Researcher: This site on the death-on-curing protein from Photorhabdus mixes hydrophobic helical surface with acidic and basic side chains. How does a binder cover the greasy parts without leaving charges stranded? The starting point is a 76-residue minibinder.

Target: MIFHVSLDEICYIREELVDRYGGLHGVVDTGRVDAVLYRIQALCEYEALTDLFEIASYYLVAIARGHVFADGNKRTALTAALFFLKKNGVIVQRAPELVELTVLAATGDDVRANIAKCFFQNRINNRRL

Starting binder: MSDEDKGDSAEQLEKFEDFFFEAAKQVEKFAPLLDQGKVEEAIEMHKKTESRFVKFVMYEFFIEYLEEQRRKGGGR

Backbone model:
């Protein structure tokens, strides 16, 4: 079973990152966030996608490009993808490449497959406990 | 391309990973308490937690725990 990130979790991630590191709080358009979450879940169902690293890469790219928040889309995208993996029993070690890939994804570069590979290569398979 | 995110640098993004790892570590300390039935300790840890995100994740764990108790027919 795949555990997805909820609307509330994404919004809390974004709020706390803005509180800690600065940025515009702004009003959150929950409809845009829901649309992103629905699209990811529909992709998983329709294409029978079960690879956690592929799914996490879709979270990162969709949020980084999606203009779902007034500010903090890149930071929220990376954190949400890592949290998705954690919910599903995978911890990804720090990798400078993920930060660079997140910046590239936000600028429109086609790097999703590279992100998925980076997640996989830096994983620690920890059965969530 | 006039995006609000232009100012996020690689260095700033590394700080956001720090937040994730700190939050994950707190959740990892919390989750076994409910698995072990140490509800009072879990409540105390939740009270001491300042991160709104971590508190919300802990709350989700509490709800799941209560639902499992109801499914087992044991209540609380």
């Amino acid at each position: 079973m795949i555990f997805h990130v909820s609307l509330d979790e994404i919004c809390y991630i974004r709020e706390e990152l803005v509180d800690r590191y600065g940025g515009l709080h702004g009003v959150v358009d929950t409809g845009r966030v829901d649309a992103v979450l629905y699209r990811i879940q529909a992709l998983c169902e329709y294409e029978a996608l079960t690879d956690l690293f592929e799914i996490a890469s879709y979270y990162l790219v969709a949020i980084a490009r999606g203009h779902v928040f007034a500010d903090g889309n890149k930071r929220t995208a990376l954190t949400a993808a890592l949290f998705f993996l954690k919910k599903n029993g995978v911890i990804v070690q720090r990798a400078p490449e993920l930060v660079e890939l997140t910046v590239l994804a936000a600028t429109g570069d086609d790097v999703r497959a590279n992100i998925a590979k980076c997640f996989f290569q830096n994983r620690i398979n920890n059965r969530r406990l | 391309m006039s995006d609000e995110d232009k100012g996020d640098s690689a260095e700033q993004l590394e700080k956001f990973e720090d937040f994730f790892f700190e939050a994950a570590k707190q959740v990892e300390k919390f989750a076994p308490l409910l698995d072990q039935g140490k509800v009072e300790e879990a409540i105390e840890m939740h009270k001491k937690t300042e991160s709104r995100f971590v508190k919300f994740v802990m709350y989700e764990f509490f709800i799941e725990y209560l639902e499992e108790q109801r499914r087992k027919g044991g209540g609380r």

Modeller: Every structure and binding outcome here is computed, not measured. Each candidate is built on the current lead and compared with it.

Researcher: Tell me whether p.Glu28Asp affects how the binder binds the target.

Modeller: It seems to: predicted binding improves greatly. The starting design has no reliable placement, whereas Asp28, in binder helix 1, forms a salt bridge with target Lys86. The charge is unchanged, so the shorter side chain may position it better. This becomes the current lead.

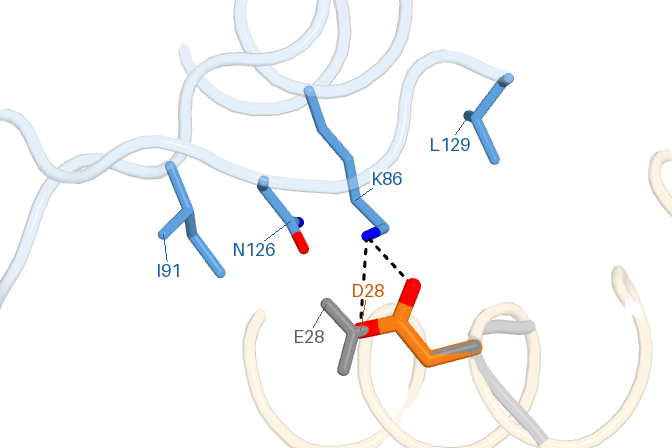
p.Glu28Asp near target Lys86 and Leu129, with the old side chain gray, the new one orange and target residues blue. In every panel, a dashed line is a polar contact in that particular model; the text goes by what most predictions agree on, which may be fewer bonds.

Researcher: Does the p.Met1Phe/p.Leu13Gln variant bind more tightly than the current lead?

Modeller: No; predicted binding is far weaker. Binder position 1 makes no lasting contact either way. In helix 1, Leu13 rests against target Lys74, Arg75, Val99 and Thr102, while Gln13 keeps only Val99. Lost hydrophobic packing is a plausible cause, though this pair cannot separate the substitutions.

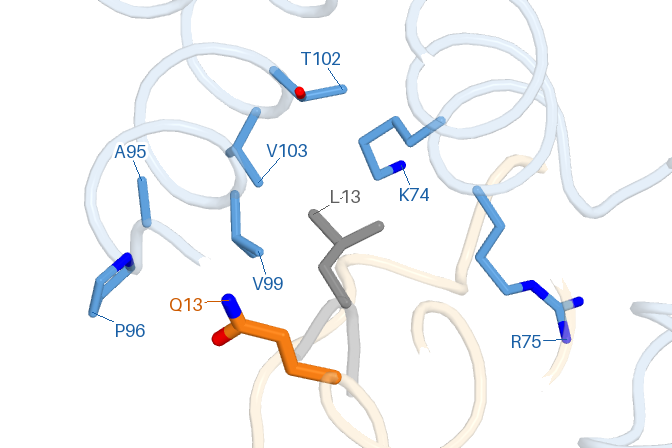
p.Leu13Gln with target Lys74, Arg75, Val99 and Thr102.

Researcher: Is p.Glu14Trp likely to make the binder stickier toward the target?

Modeller: No, it is predicted to be less sticky. This helix 1 tryptophan keeps glutamate's contact with target Val99 and adds Pro96. However, binder Asp5 loses a backbone hydrogen bond to target Lys74, and binder Phe61 leaves target Leu129. Accommodating the ring may cost more than it gains.

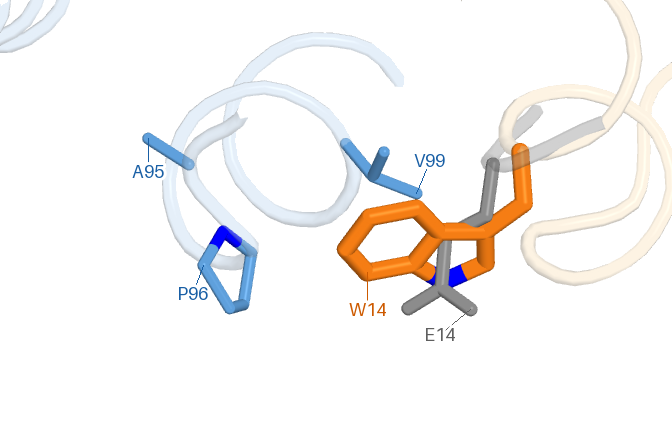
p.Glu14Trp with target Ala95, Pro96 and Val99.

Researcher: Is the p.Phe53Ser variant a stronger binder than the current lead?

Modeller: No, far weaker in the prediction. Phe53, in helix 3, nestles against target Glu9, Tyr12, Ile13 and Phe83, with a backbone hydrogen bond to Glu16. With small, polar serine, the binder has no dependable placement, suggesting that the ring is an anchor.

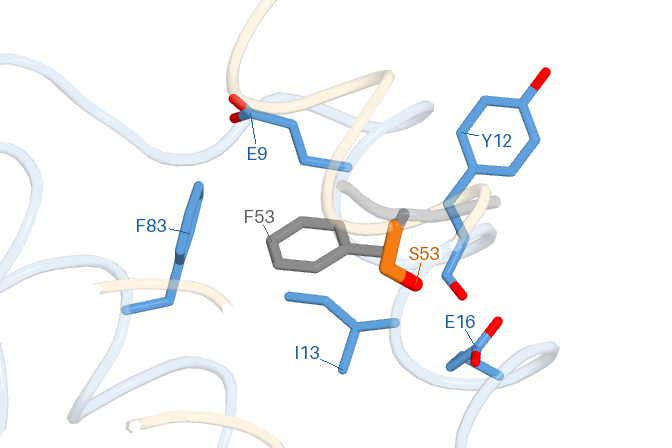
p.Phe53Ser with target Glu9, Tyr12, Ile13 and Phe83.

Researcher: What does p.Ala24Tyr do to the strength of the complex?

Modeller: It greatly weakens the modelled complex. Ala24, in helix 1, lies against target Lys86, and tyrosine leaves no trustworthy binding arrangement. There may be too little room for its ring.

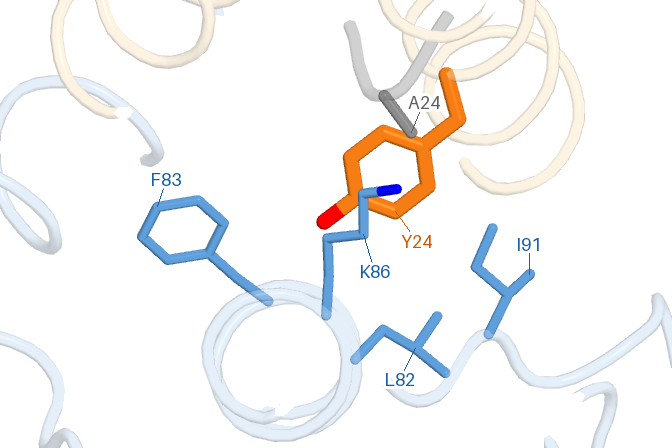
p.Ala24Tyr with target Leu82, Phe83, Lys86 and Ile91.

Researcher: Would the p.Phe21Ile variant bind less well than the current lead?

Modeller: Yes, less well, by the prediction. Phe21, in helix 1, packs against target Arg94, which isoleucine only grazes. A flat aromatic face probably suits arginine better than a shorter, branched chain does.

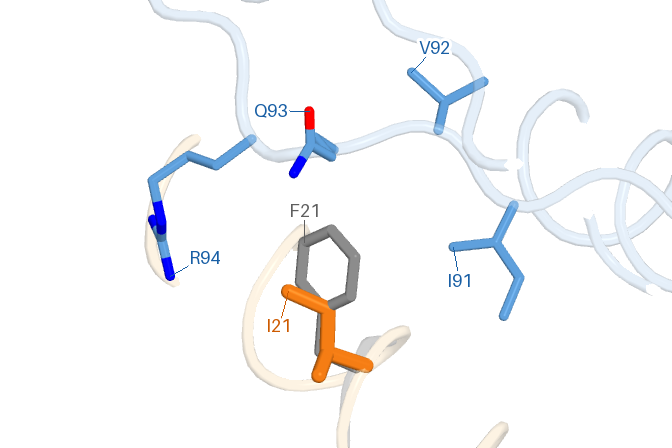
p.Phe21Ile with target Gln93 and Arg94.

Researcher: Tell me whether p.Lys15Trp/p.Glu60Asn affects binding.

Modeller: It seems to: predicted binding weakens. In helix 1, Lys15 has a backbone hydrogen bond with target Tyr21, which Trp15 hardly reaches. In helix 3, Asn60 replaces a like-charge approach to target Glu9 with a hydrogen bond. That looks helpful, but binder Asp8 also nears the like charge of target Asp71. Neither substitution can be blamed alone.

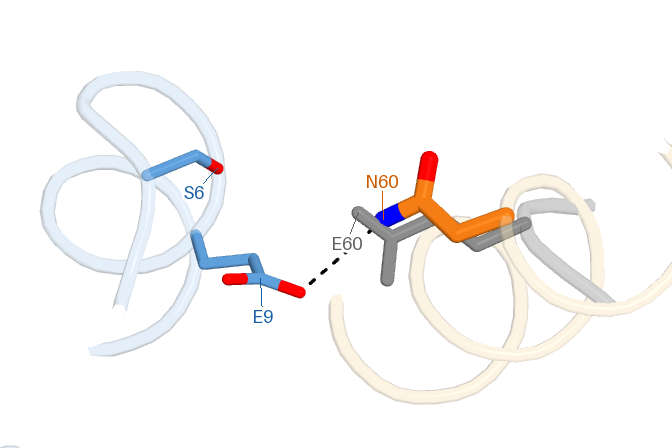
p.Glu60Asn with target Ser6 and Glu9.

Researcher: Does p.Val27Leu/p.Pro32Asn give tighter binding than the current lead?

Modeller: Yes, predicted binding is far tighter. Local contacts do not explain it: Val27 packs against target Lys86 and Leu129, Leu27 merely brushes target Phe83, and binder position 32 has no stable contact either way. Elsewhere, binder Asp8 gains hydrogen bonds to the backbone of target Gly72 and Asn73, while some other contacts lapse. Removing proline might relax helix 1, where both substitutions sit, but neither is isolated. Both carry forward.

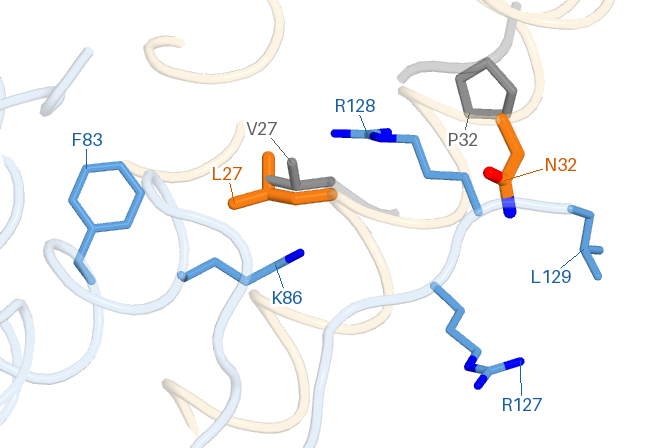
p.Val27Leu/p.Pro32Asn with target Phe83, Lys86, Arg127 and Leu129.

Researcher: Is p.Glu17Ser/p.Ala24Met likely to make the binder stickier?

Modeller: No, it is expected to be far less sticky. In helix 1, Glu17 leans on target Leu78, whereas Ser17 only skims target Arg94. Met24 retains target Lys86 and adds Phe83, while binder Phe16 loses target Glu16. Reduced reach at position 17, added bulk at 24, or both could be responsible.

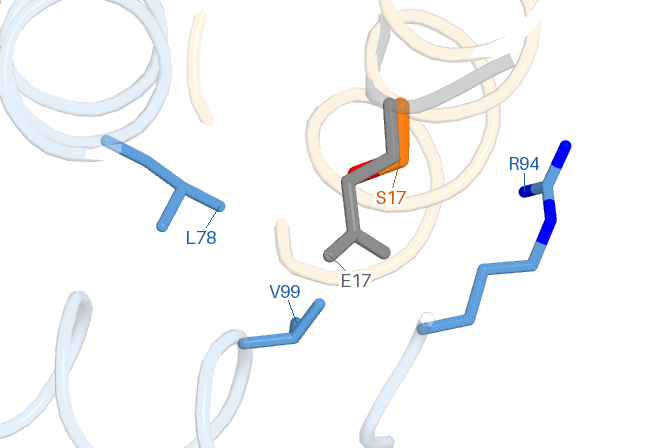
p.Glu17Ser with target Leu78, Arg94 and Val99.

Researcher: Is the p.Glu4Asp variant a stronger binder than the current lead?

Modeller: No, about equivalent in the prediction. Glu4, in the binder's opening loop, has no persistent contact, and Asp4 only grazes target His67, Ala70 and Asn73. Such glancing contacts apparently add little, and the substitution is not kept.

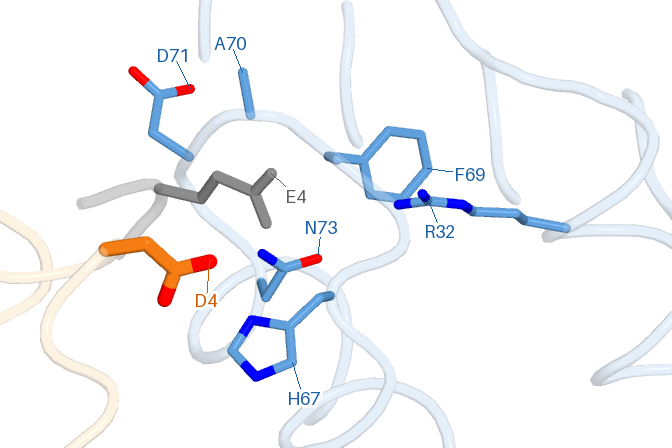
p.Glu4Asp with target His67, Ala70 and Asn73.

Researcher: What does p.Phe20Met do to the strength of the complex?

Modeller: It weakens the predicted complex. Either side chain reaches from helix 1 to target Thr79, Leu82 and Phe83, but with methionine, binder Asp8 loses its hydrogen bonds to target Gly72 and Asn73. The rigid ring may seat the helix better than a flexible chain.

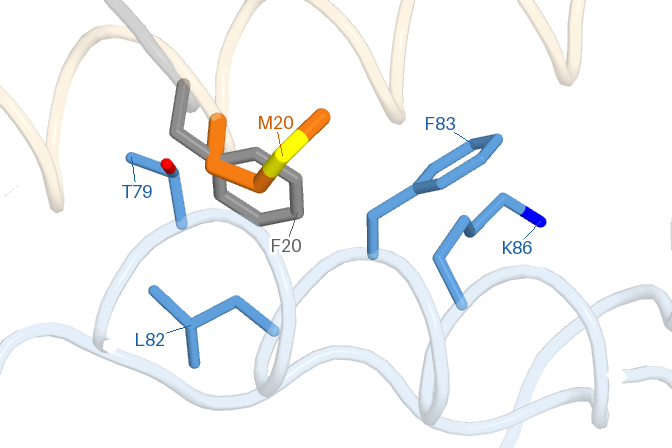
p.Phe20Met with target Thr79, Leu82 and Phe83.

Researcher: Would the p.Arg52Tyr variant bind less well than the current lead?

Modeller: Yes, predicted binding falls. Arg52, in helix 3, lies against target Tyr12 and forms salt bridges with Glu15 and Asp19. Tyrosine adds packing and hydrogen bonds there but cannot pair charges, which this acidic patch probably prefers. Binder Asp8 also lets go of target Gly72 and Asn73.

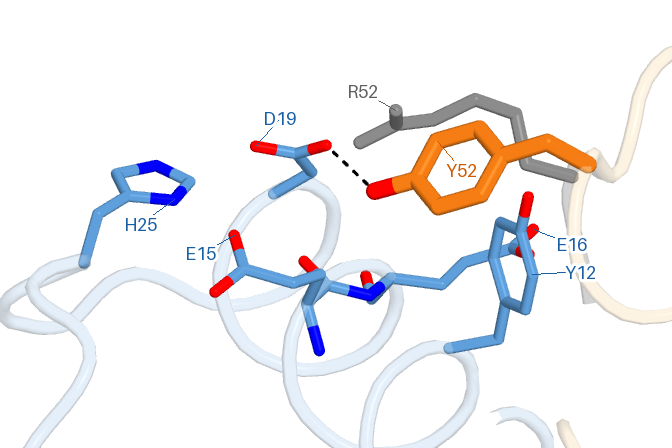
p.Arg52Tyr with target Tyr12, Glu15, Glu16 and Asp19.

Researcher: Tell me whether p.Arg52Asn affects binding.

Modeller: It seems to: modelled binding weakens. Asn52 keeps the packing against target Tyr12 and the backbone hydrogen bond with Glu16, but loses the salt bridges. New helix 1 contacts with target Arg127 do not appear to compensate. Both neutral replacements suggest that positive charge is useful here.

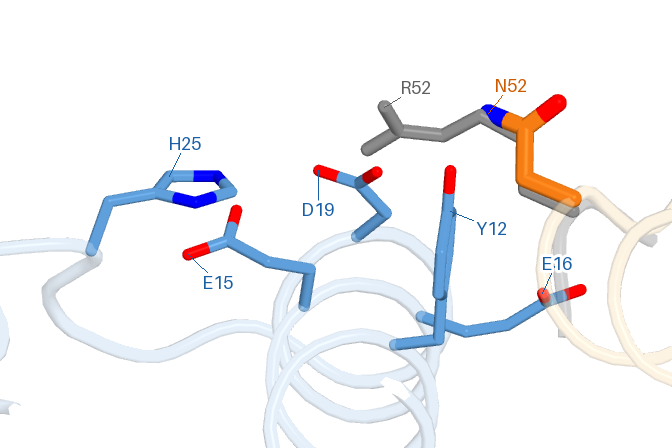
p.Arg52Asn with target Tyr12, Glu15, Glu16 and Asp19.

Researcher: Does the p.Glu4Asp/p.Ala10Pro variant bind more tightly than the current lead?

Modeller: No; computed binding is weaker. Asp4 again makes only glancing contacts, and binder position 10 skims target Val99 and Val103 either way. Binder Asp8 loses target Gly72 and Asn73. Since p.Glu4Asp alone changes little, proline is the likelier cause, perhaps distorting helix 1 because its backbone cannot donate a hydrogen bond.

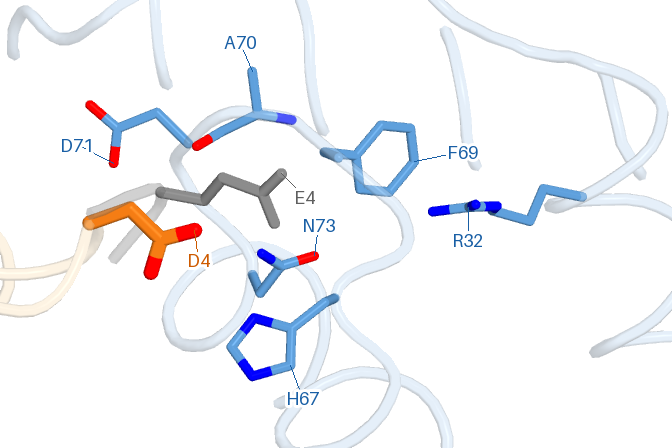
p.Glu4Asp with target His67, Phe69, Ala70, Asp71 and Asn73.

Researcher: Is p.Asp8Ser/p.Phe53Val likely to make the binder stickier?

Modeller: No, less sticky, as modelled. From the binder's loop, Asp8 hydrogen-bonds to the backbone of target Gly72, Asn73 and Lys74 and pairs with Arg75; serine only rests against Lys74. Val53 still meets target Tyr12, Ile13 and Phe83 but loses the backbone hydrogen bond with Glu16. The binder also shifts, and either substitution could contribute.

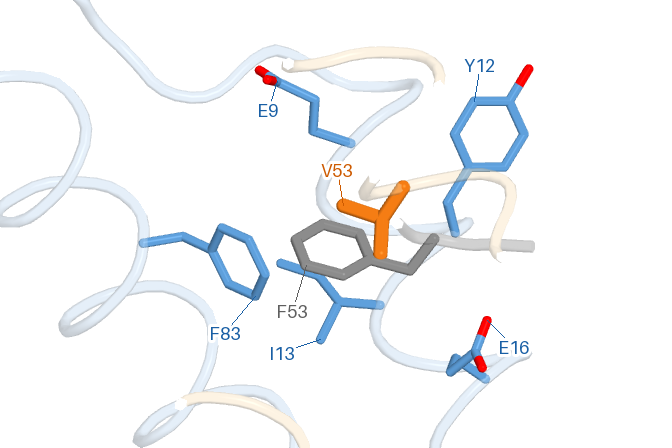
p.Phe53Val with target Tyr12, Ile13, Glu16 and Phe83.

Researcher: Is the p.Leu13Asn variant a stronger binder than the current lead?

Modeller: No, it is predicted to be far weaker. Leu13 fits among target Lys74, Arg75, Leu78, Val99 and Thr102, while asparagine retains only Val99. This single substitution isolates the position. The pocket apparently needs a hydrophobic occupant despite its charged residues, since lysine and arginine also offer nonpolar stems.

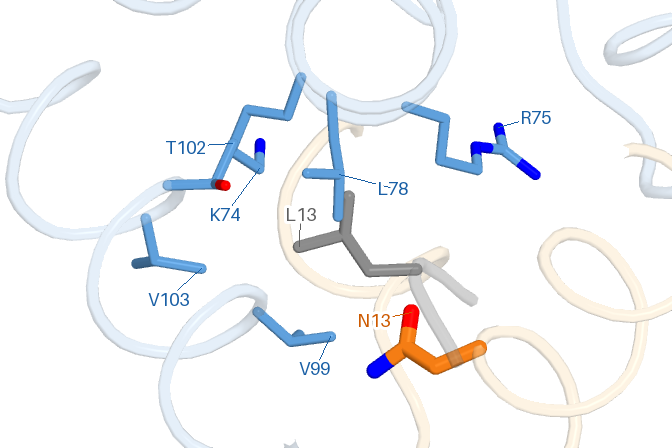
p.Leu13Asn with target Lys74, Arg75, Leu78, Val99 and Thr102.

Researcher: What does p.Asp8Glu/p.Gln12Glu do to the strength of the complex?

Modeller: It weakens the computed complex. Binder Asp8's network with target Gly72 through Arg75 disappears, as does the packing of Gln12, in helix 1, against that arginine. Neither glutamate finds a lasting partner. Negative charge alone seems insufficient near target Arg75, although the effects of the substitutions cannot be separated.

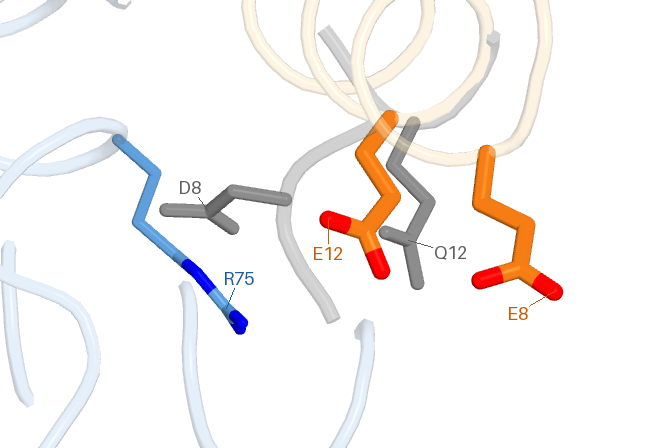
p.Asp8Glu/p.Gln12Glu with target Arg75, the old binder laid onto the new pose.

Researcher: Would the p.Phe16Ala/p.Phe61Leu variant bind less well than the current lead?

Modeller: No, it is predicted to bind better. In helix 1, Ala16 keeps target Leu17 and Arg75 while giving up Glu16 and Thr79. In helix 3, Leu61 reaches target Leu129, whereas Phe61 has no regular partner in the current lead. Binder Gln12 and Lys15 gain contacts with target Tyr21, though binder Asp8 loses its hydrogen bond to target Gly72. Smaller side chains may let the helices settle closer, but neither earns separate credit. Both are kept.

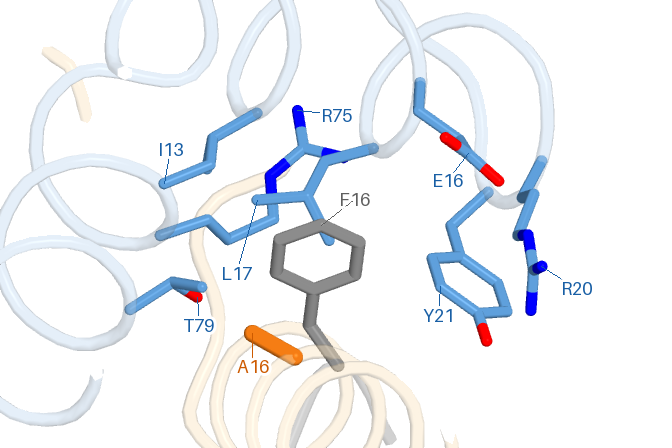
p.Phe16Ala with target Glu16, Leu17, Tyr21, Arg75 and Thr79.

Researcher: Which candidate is best overall?

Modeller: The one carrying p.Phe16Ala/p.Val27Leu/p.Glu28Asp/p.Pro32Asn/p.Phe61Leu. It is predicted to bind far better than the start, with a confidently modelled interface.

Final binder: MSDEDKGDSAEQLEKAEDFFFEAAKQLDKFANLLDQGKVEEAIEMHKKTESRFVKFVMYELFIEYLEEQRRKGGGR

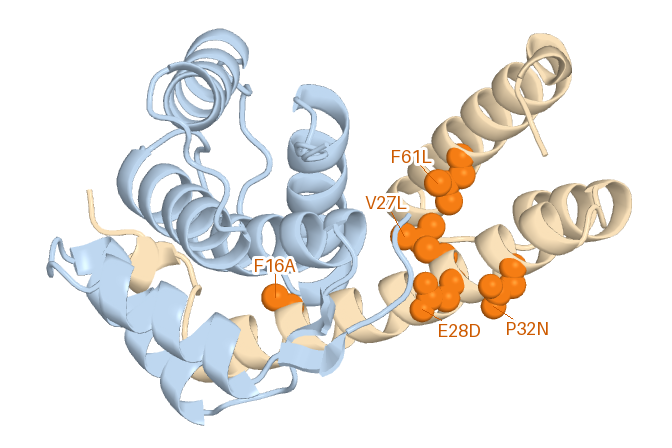
The whole final complex, with the target pale blue, the binder pale orange and side chains that differ from the start as orange spheres.

Researcher: What does this target want from a binder?

Modeller: The predictions favor hydrophobic anchors: binder Leu13 in the pocket by target Leu78 and Val99, binder Phe20 against target Leu82 and Phe83, binder Phe21 against target Arg94, and binder Phe53 against target Tyr12, Ile13 and Phe83.

Around them, they favor well-placed charges: short acids at binder positions 8 and 28, facing target Arg75 and Lys86 respectively, although the evidence for position 8 comes from paired substitutions. Arginine is preferred at binder position 52, even though its salt bridges are absent from the final model. Binder Leu27 with Asn32, and Ala16 with Leu61, are supported only as pairs.

They argue against polar replacements for the anchors, isoleucine at binder position 21, methionine at 20, bulky rings at 14 or 24, and probably proline at 10. Added contact is not reliably a gain, so a substitution should also preserve the packing and hydrogen bonds elsewhere along the interface.